# Shaping a minibinder against a Halorhabdus universal stress protein

The target is a universal stress protein A (UpsA) domain protein from Halorhabdus: MGETILLPVDESPLSARAIEFAGREHPEATVHLLHALDQVESNYDFDGTSLSASPDGQSGRIIENGRRVLADARESAAATGLDVAATELASGRPASQITTYAAEHGVDHIVMGSHGRTGLSRILLGSVTERVLRNSTVPVTVVR

The starting design is a 66-residue minibinder: PTFLEVLEMVNKKYEGVRASVEGGRLYVDAAGIRFSSDEADLKKIPVTPEERLNAAEVIVKALKAN

The two are predicted to dock like this:
């Protein structure tokens, strides 16, 4: 009987490391993959105004890129032998989407990179990861 | 029509798509991936039916893109 692990992923190499860590340390776990489309930092606004102005433009490309991030992560997780039970592309602030998802889906453990796509290599902890650590009600493993 | 009613029309138009609202969240399932968003974020969508249909189609097309 394995745990349910949430793997928040993005385009960072640390996401791949987090997946590999989960596969190595928790091979019996059921995995949920989540990618958050950060409306605030990307200036992405998933409302009718943004979508109406350019239906084949920026909003569609952002969603499609997120789909590719999840597809790549799913392939990586499967290659490590992990059971991927769900893949979700969530629009909203990343830390909130991560902690809400964990609470709502019976997640036992969050495994995530120390920083995301925009993080500098000198930064010990990215702002999303810091917020997840502060607000999570389940254990969080931070992968460097 | 409401955004949910528009999504129901999209469900009829596109094979292999499921859309629903649960617990104040929009869900669109296509191609083995679930898109989700808070319903409150979607209330900013302009009121015209055309604008709502267009938003729903952008989501579906992006999820099904190769």
């Amino acid at each position: 009987m394995g745990e349910t692990i949430l793997l928040p992923v993005d385009e960072s190499p640390l996401s791949a490391r987090a997946i590999e860590f989960a596969g190595r340390e928790h091979p019996e776990a059921t995995v949920h993959l989540l990618h958050a489309l950060d409306q605030v930092e990307s200036n992405y606004d998933f409302d009718g105004t943004s979508l109406s102005a350019s239906p084949d433009g920026q909003s569609g490309r952002i969603i499609e890129n997120g789909r590719r991030v999840l597809a790549d992560a799913r392939e990586s997780a499967a290659a490590t032998g992990l059971d991927v039970a769900a893949t979700e592309l969530a629009s909203g602030r990343p830390a909130s989407q991560i902690t809400t998802y964990a609470a709502e889906h019976g997640v036992d453990h969050i495994v995530m990179g120390s920083h995301g796509r925009t993080g500098l290599s000198r930064i010990l902890l990215g702002s999303v990861t810091e917020r997840v650590l502060r607000n999570s009600t389940v254990p969080v493993t931070v992968v460097r | 029509p409401t955004f949910l009613e528009v999504l129901e029309m999209v469900n009829k138009k596109y094979e292999g798509v499921r859309a629903s609202v649960e617990g104040g969240r929009l869900y669109v399932d296509a191609a083995g991936i679930r898109f989700s968003s808070d319903e409150a974020d979607l209330k900013k969508i302009p009121v015209t039916p055309e604008e709502r249909l267009n938003a729903a189609e952008v989501i579906v097309k992006a999820l099904k893109a190769n």

The site combines an exposed target strand, T87 to S91, with a neighboring helix carrying I63, E64 and R67. The binder's third strand pairs with the target strand through backbone hydrogen bonds, while its third helix rests against the target helix. All structures and binding outcomes here are computed, not measured.

Each step mutates the template, meaning the best binder so far, and mutations carry forward only when the variant outranks it.

## Around the paired strands

Which direction does binding move with D38S and I45L? Binder D38 only grazes target Q97, and I45 has no consistent partner. Upward, the prediction says, and this becomes the template. S38 lightly touches target S91 and Q97, and L45 still lacks a partner. Elsewhere, binder D41 gains a hydrogen bond to target S91, and binder R25 trades its hydrogen bond to target Q97 for a salt bridge with E104, so the benefit may be indirect.

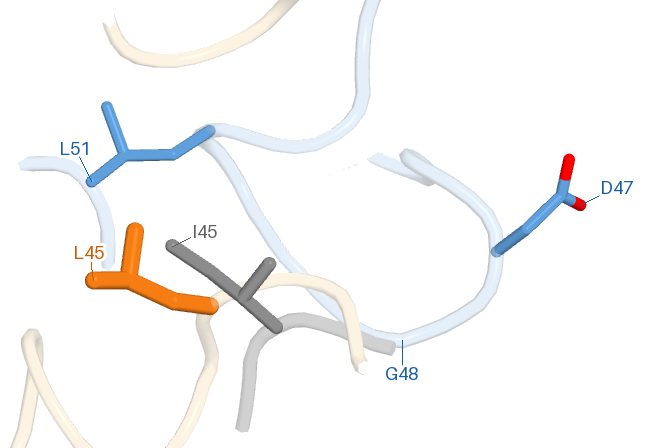
I45L, with the old side chain gray, the new one orange, and target D47, G48 and L51 blue. In every panel, a dashed line is a polar contact in that particular model; a bond that most other predictions lack is treated as absent in the text.

In which direction do A62F and L63D push binding? A62 sits against target I63 and E64, its backbone hydrogen-bonded to R67, while L63 skims target I63, R67 and L89. Sharply downward, by prediction. No reliable complex emerges. The ring may crowd the target helix, and aspartate may be poorly suited to its greasy neighbors.

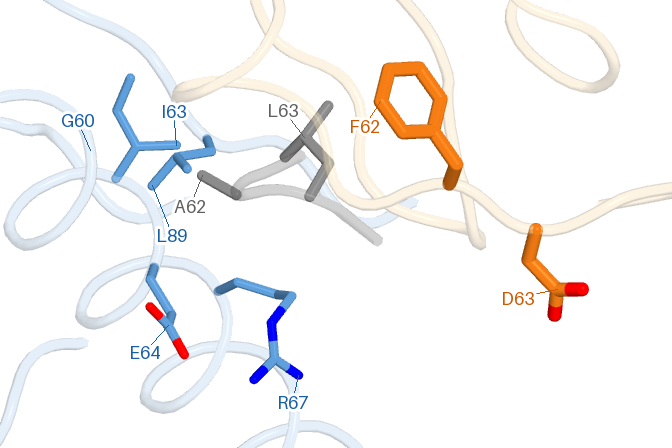
A62F and L63D overlaid on the template's pose, beside target I63, E64, R67 and L89.

Should R34V with S36Y enhance or reduce affinity? R34 pairs its backbone with target T87 and L89 and leans on E88; S36 pairs with target L89 and S91 and hydrogen-bonds to E88. The pair is expected to reduce it greatly. The binder can no longer be placed with confidence. Both newcomers generally suit strands, so lost side-chain interactions or crowding seem likelier causes.

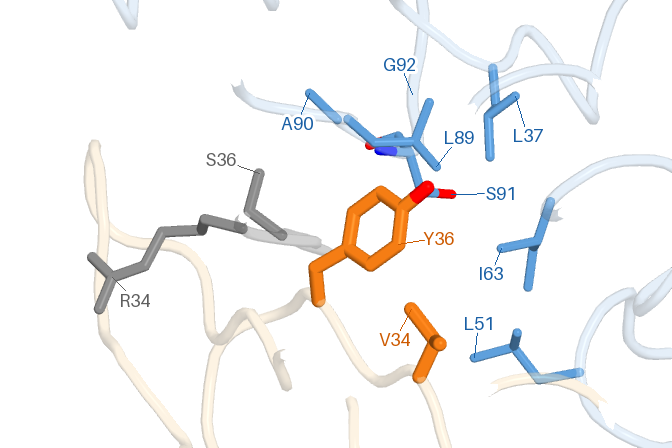
R34V and S36Y overlaid on the template's pose, near target L89, A90 and S91.

Do A62N and A65R leave binding intact? Both alanines touch target E64 and hydrogen-bond to R67 through their backbones. Yes, predicted binding is essentially untouched, and the template stays. N62 fits against target G60, I63 and E64, while R65 just reaches target R67. Both backbone bonds go, suggesting that they are dispensable or compensated for.

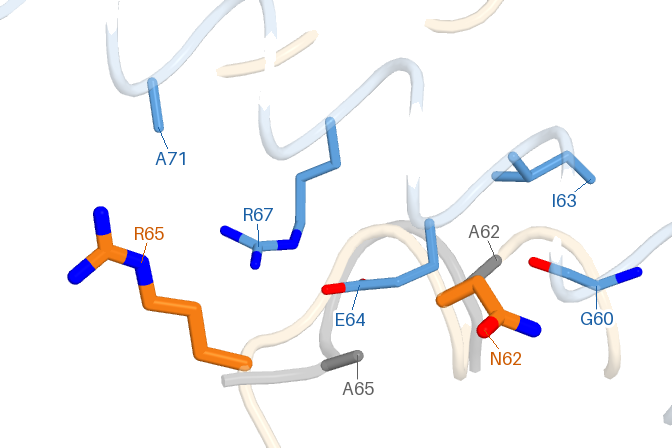
A62N and A65R beside target G60, I63, E64 and R67.

What do S36Y and N66Y mean for target engagement? S36 bonds to target E88 and the strand backbone, and N66 brushes target R67. Probably far weaker engagement. The model finds no convincing arrangement. S36Y is common to two large setbacks, which suggests that its ring fits poorly, though it is not tested alone.

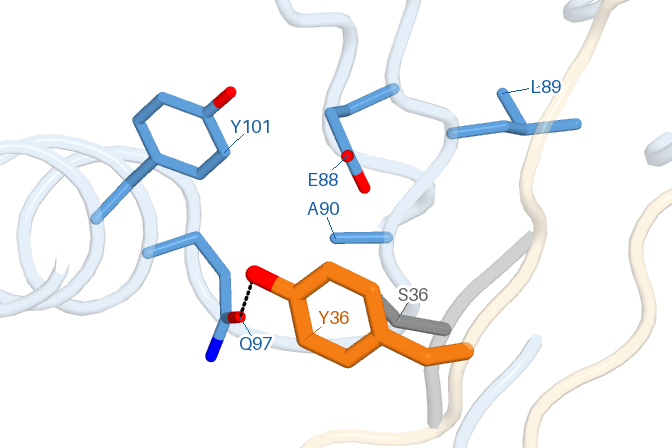
S36Y with target E88, L89, A90, Q97 and Y101.

Which way does binding move with R34H alone, replacing the arginine that lies against target E88? Downward, as modelled. H34 keeps the strand pairing and adds a hydrogen bond to target E88, but binder R25 loses its bridge to target E104. A mostly neutral histidine may complement this acidic spot less well than arginine.

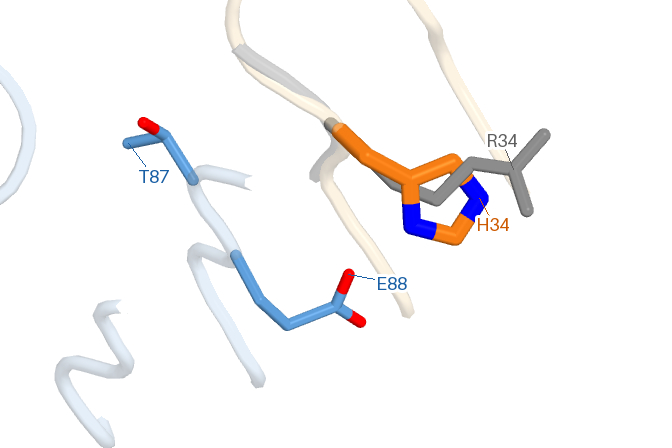
R34H beside target T87 and E88.

In which direction do R34W and V58L push binding? R34 rests on target E88, and V58 on target S54 and P55. Steeply downward, in the prediction. There is no trustworthy pose to inspect. The result fits a preference for arginine at position 34, although V58L could share the blame.

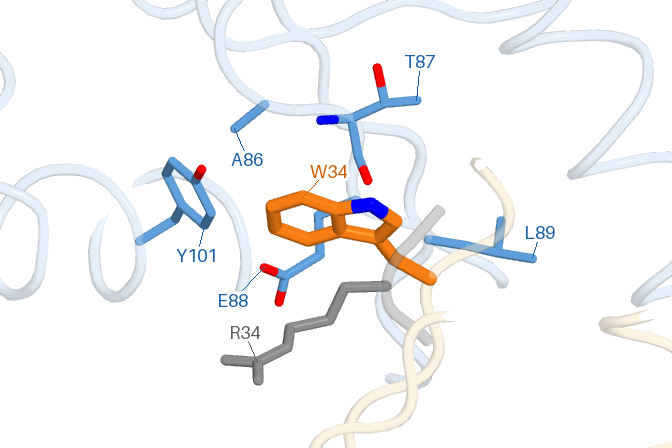
R34W overlaid on the template's pose, near target T87, E88, L89 and Y101.

## The third helix and its neighbors

Are A62F and A65Q expected to enhance or reduce affinity? Both alanines contact target E64 and R67, and A62 also meets target I63. They are expected to reduce it severely. No dependable complex forms, even with binder L63 retained, which strengthens the suspicion that phenylalanine is too large for position 62.

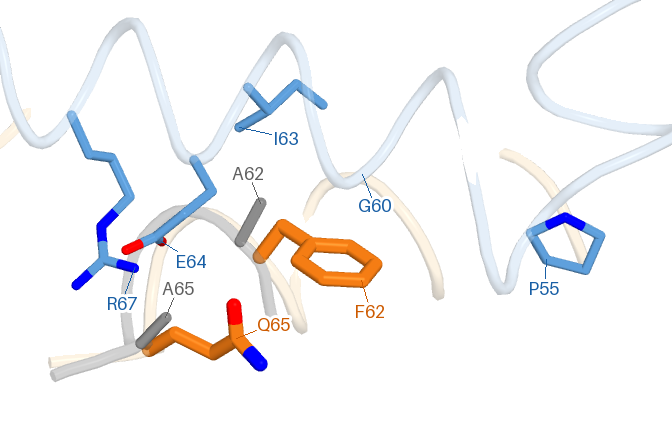
A62F and A65Q beside target G60, I63, E64 and R67.

Do S37A and A55Y leave binding intact? S37 grazes target S91, and A55 lies against target L51. Yes, and predicted binding improves, making this the template. Both new residues keep those partners. Binder R25 switches from target E104 back to Q97, and binder D41 loses its bond to target S91. These contacts do not clearly explain the gain.

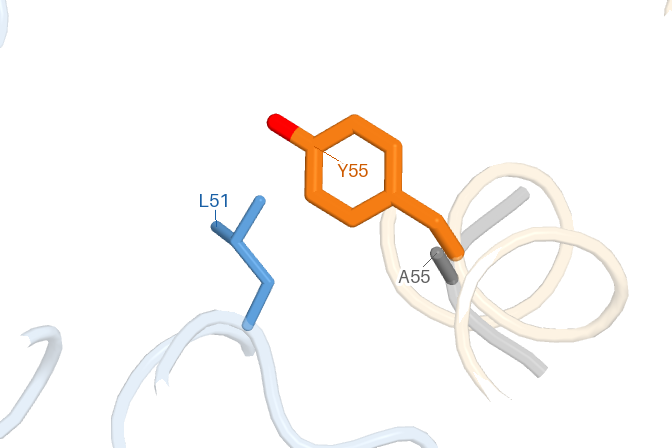
A55Y beside target L51.

How should R25K and A62T affect engagement? R25 hydrogen-bonds to target Q97, while A62 nestles against target G60, I63 and E64 and bonds to R67. Engagement is predicted to weaken. K25 forms a salt bridge with target E104, T62 keeps its partners except G60, and binder A65 slips off target E64. Either threonine's branching or the lost Q97 bond could be responsible.

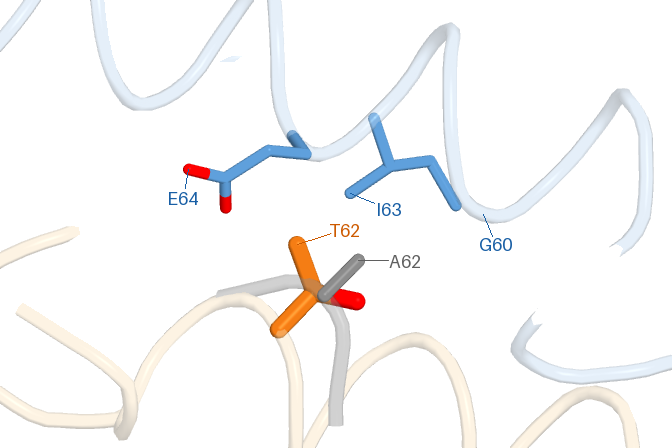
A62T beside target G60, I63 and E64.

Which direction does binding move with G32L and Y55R? The G32 backbone hydrogen-bonds to target R74, and Y55 rests on target L51. Far downward, as computed. The binder's placement becomes uncertain. Glycine permits turns that leucine resists, so the loop may be strained, and arginine may be a poor partner for the hydrophobic L51.

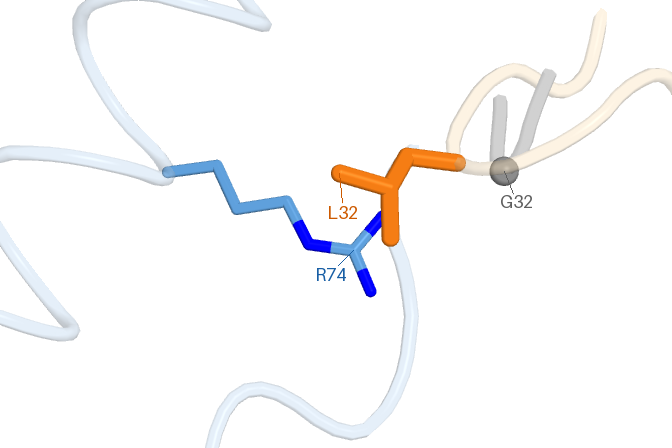
G32L overlaid on the template's pose, beside target R74.

Where do I59F and A62Y push binding? I59 skims target I63, and A62 sits close against the same helix. The prediction is strongly downward. The binder shifts, leaving F59 without a steady partner and Y62 scarcely touching target G60 and I63. Binder F35 loses target I63, and binder A65 loses target E64 and R67. The added bulk plausibly pries the helices apart.

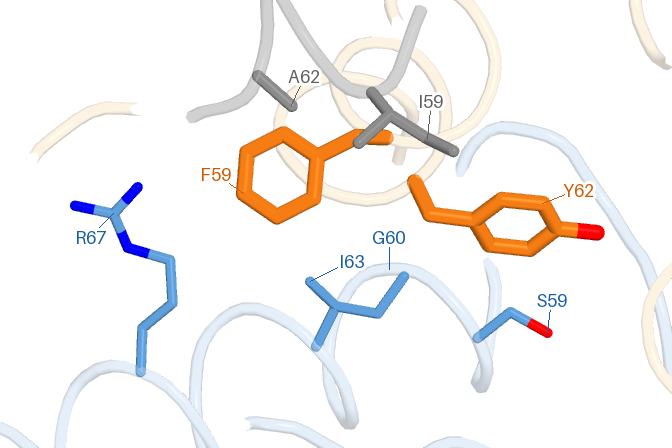
I59F and A62Y near target S59, G60, I63 and R67, with the old binder overlaid on the new pose.

Should N54I, V58N and A65W enhance or reduce affinity? N54 and V58 both touch target A53, and A65 meets target E64 and R67. A reduction is expected. I54 and W65 preserve their contacts and binder Y55 gains target Y44, but N58 has no stable partner. Losing hydrophobic contact at position 58 is one possible cause.

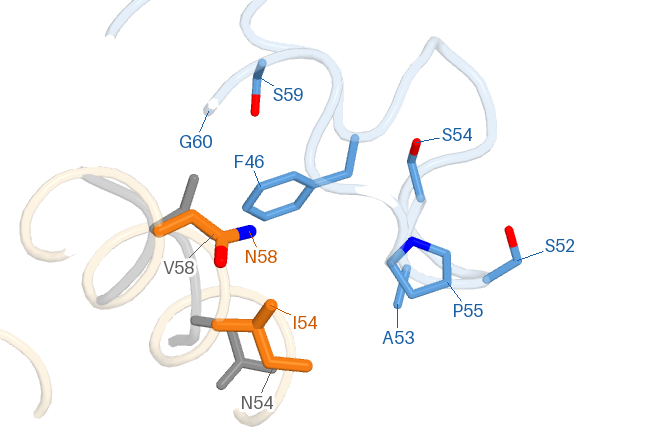
N54I and V58N near target A53, S54 and P55.

Do I33T, L42K and V58L leave binding intact? I33 lies against target R67 and T87, L42 has no regular contact, and V58 touches target A53. No, they impair predicted binding. In a shifted pose, T33 only brushes target L70, T87 and L89, K42 stays unengaged, and L58 meets target S59 and G60. Binder G32 and A62 lose their backbone bonds to the target. Less hydrophobic bulk at 33, or more at 58, may unseat the binder.

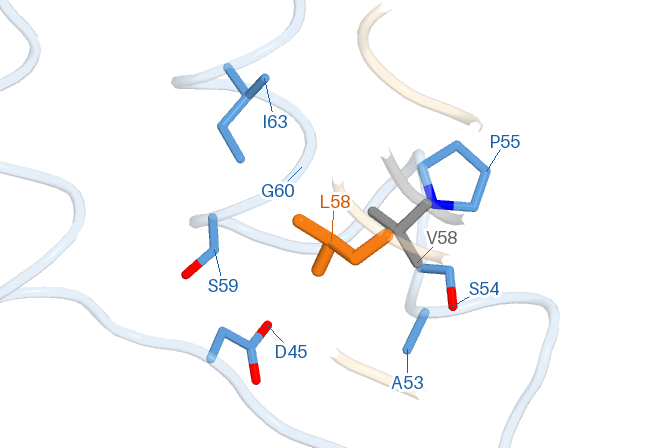
V58L near target A53, S59, G60 and I63.

## Where strand and helix meet

What follows for engagement from S36D and Y55Q? S36 hydrogen-bonds to target E88 within the strand pairing, and Y55 touches target L51. Much weaker engagement is predicted. No credible pose remains. Aspartate would put a negative charge beside E88, making repulsion a reasonable guess, though Y55Q may contribute.

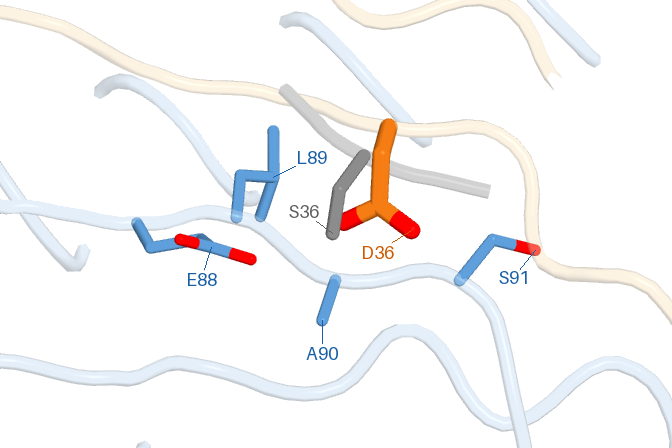
S36D overlaid on the template's pose, beside target E88, L89, A90 and S91.

Which way does binding move with L63E, when the leucine only lightly touches target I63, R67 and L89? Far downward, according to the model. This single mutation leaves no well-defined complex. A charge may be costly in this hydrophobic seam, or the leucine may support the binder's own fold.

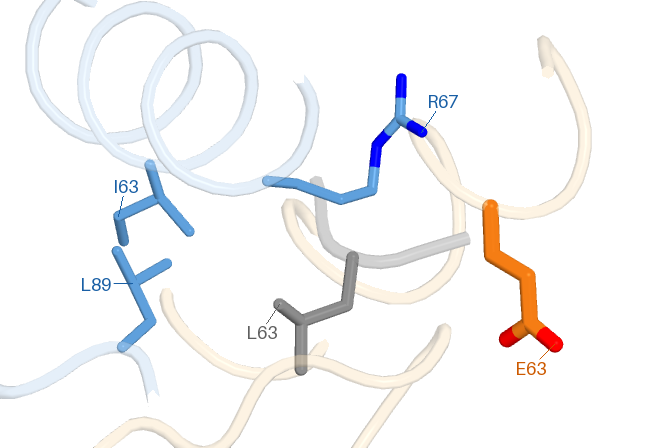
L63E overlaid on the template's pose, near target I63, R67 and L89.

In which direction do F35Y and K64R push binding? F35 lies across target I63, L89 and S91, while K64 has no lasting contact. Nowhere much; predicted binding stays put, as does the template. Y35 keeps the same partners and R64 grazes target R67. The ring appears to do the work, with room for a hydroxyl.

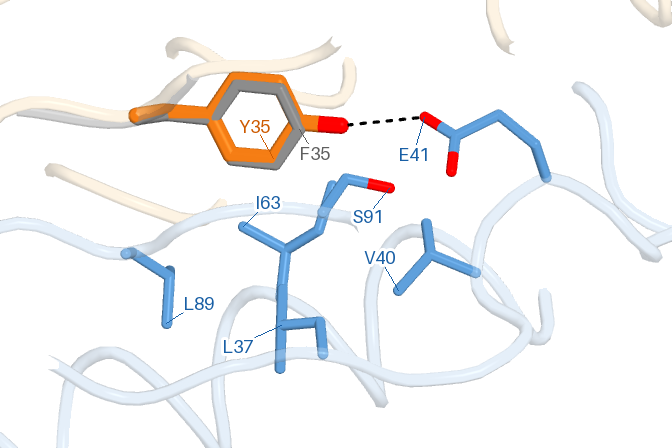
F35Y among target L37, I63, L89 and S91.

## The loop after the second helix

Is P46F expected to enhance or reduce affinity, given that the proline has no steady target contact? It is expected to enhance it, and the variant becomes the template. F46 settles against target E41 and Y44, as does binder Y55, and binder L42 also reaches target E41. The ring likely adds packing surface, and removing proline may let the loop adjust.

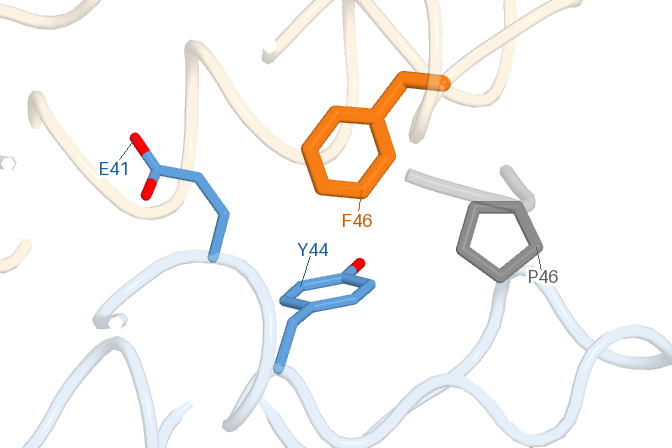
P46F beside target E41 and Y44, with the old binder overlaid on the new pose.

What do V47K, R52Q and Y55A mean for engagement? V47 and R52 have no consistent partners, while Y55 rests on target E41 and Y44. Engagement is predicted to strengthen, and all three are kept. K47 grazes target N43, and Q52 and A55 make no steady contact. The pose shifts: binder L42, L45 and F46 leave target E41, binder D41 meets target S91 and G92, and binder K44 approaches the like-charged target R93. Removing the tyrosine may let the binder reseat, but no single mutation can be credited.

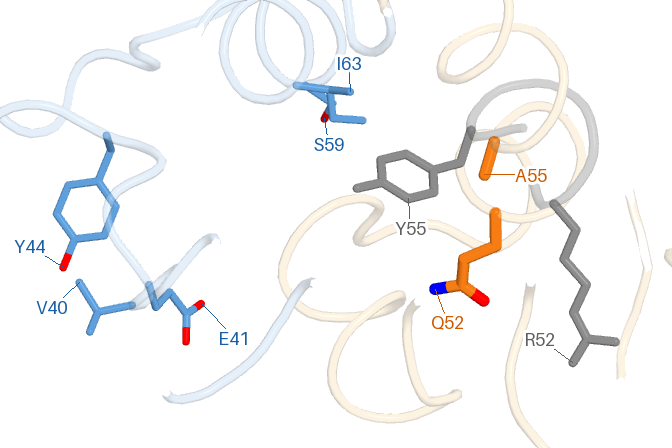
Y55A and R52Q with target V40, E41, Y44, S59 and I63.

## The whole interface

That last variant is the best overall, with predicted binding far better than the start. It carries S37A, D38S, I45L, P46F, V47K and R52Q: PTFLEVLEMVNKKYEGVRASVEGGRLYVDAAGIRFSASEADLKKLFKTPEEQLNAAEVIVKALKAN

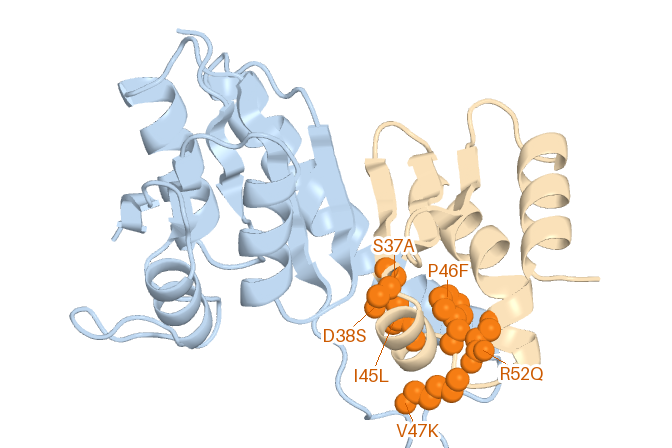
The final complex, with the target pale blue, the binder pale orange, and side chains that differ from the start as orange spheres.

The predictions favor a binder whose residues 34 to 36 pair with target T87, L89 and S91. Along that strand, they favor arginine at 34 and serine at 36 beside target E88, with phenylalanine or tyrosine at 35 reaching target I63. Binder R25, G32 and I33 look worth keeping, although each is changed only alongside other mutations.

Against the target helix, the favored binder has a small residue at 62, leucine at 63 and probably valine at 58, while 65 seems more forgiving. Hydrophobic side chains at 45 and 46 extend the interface to target S59 and I63, and the phenylalanine at 46 improves predicted binding by itself.

The clearest things to avoid are an acidic residue at 63 and histidine at 34. Combined mutations also argue against aromatic rings at 62, tyrosine or aspartate at 36, and leucine at 32.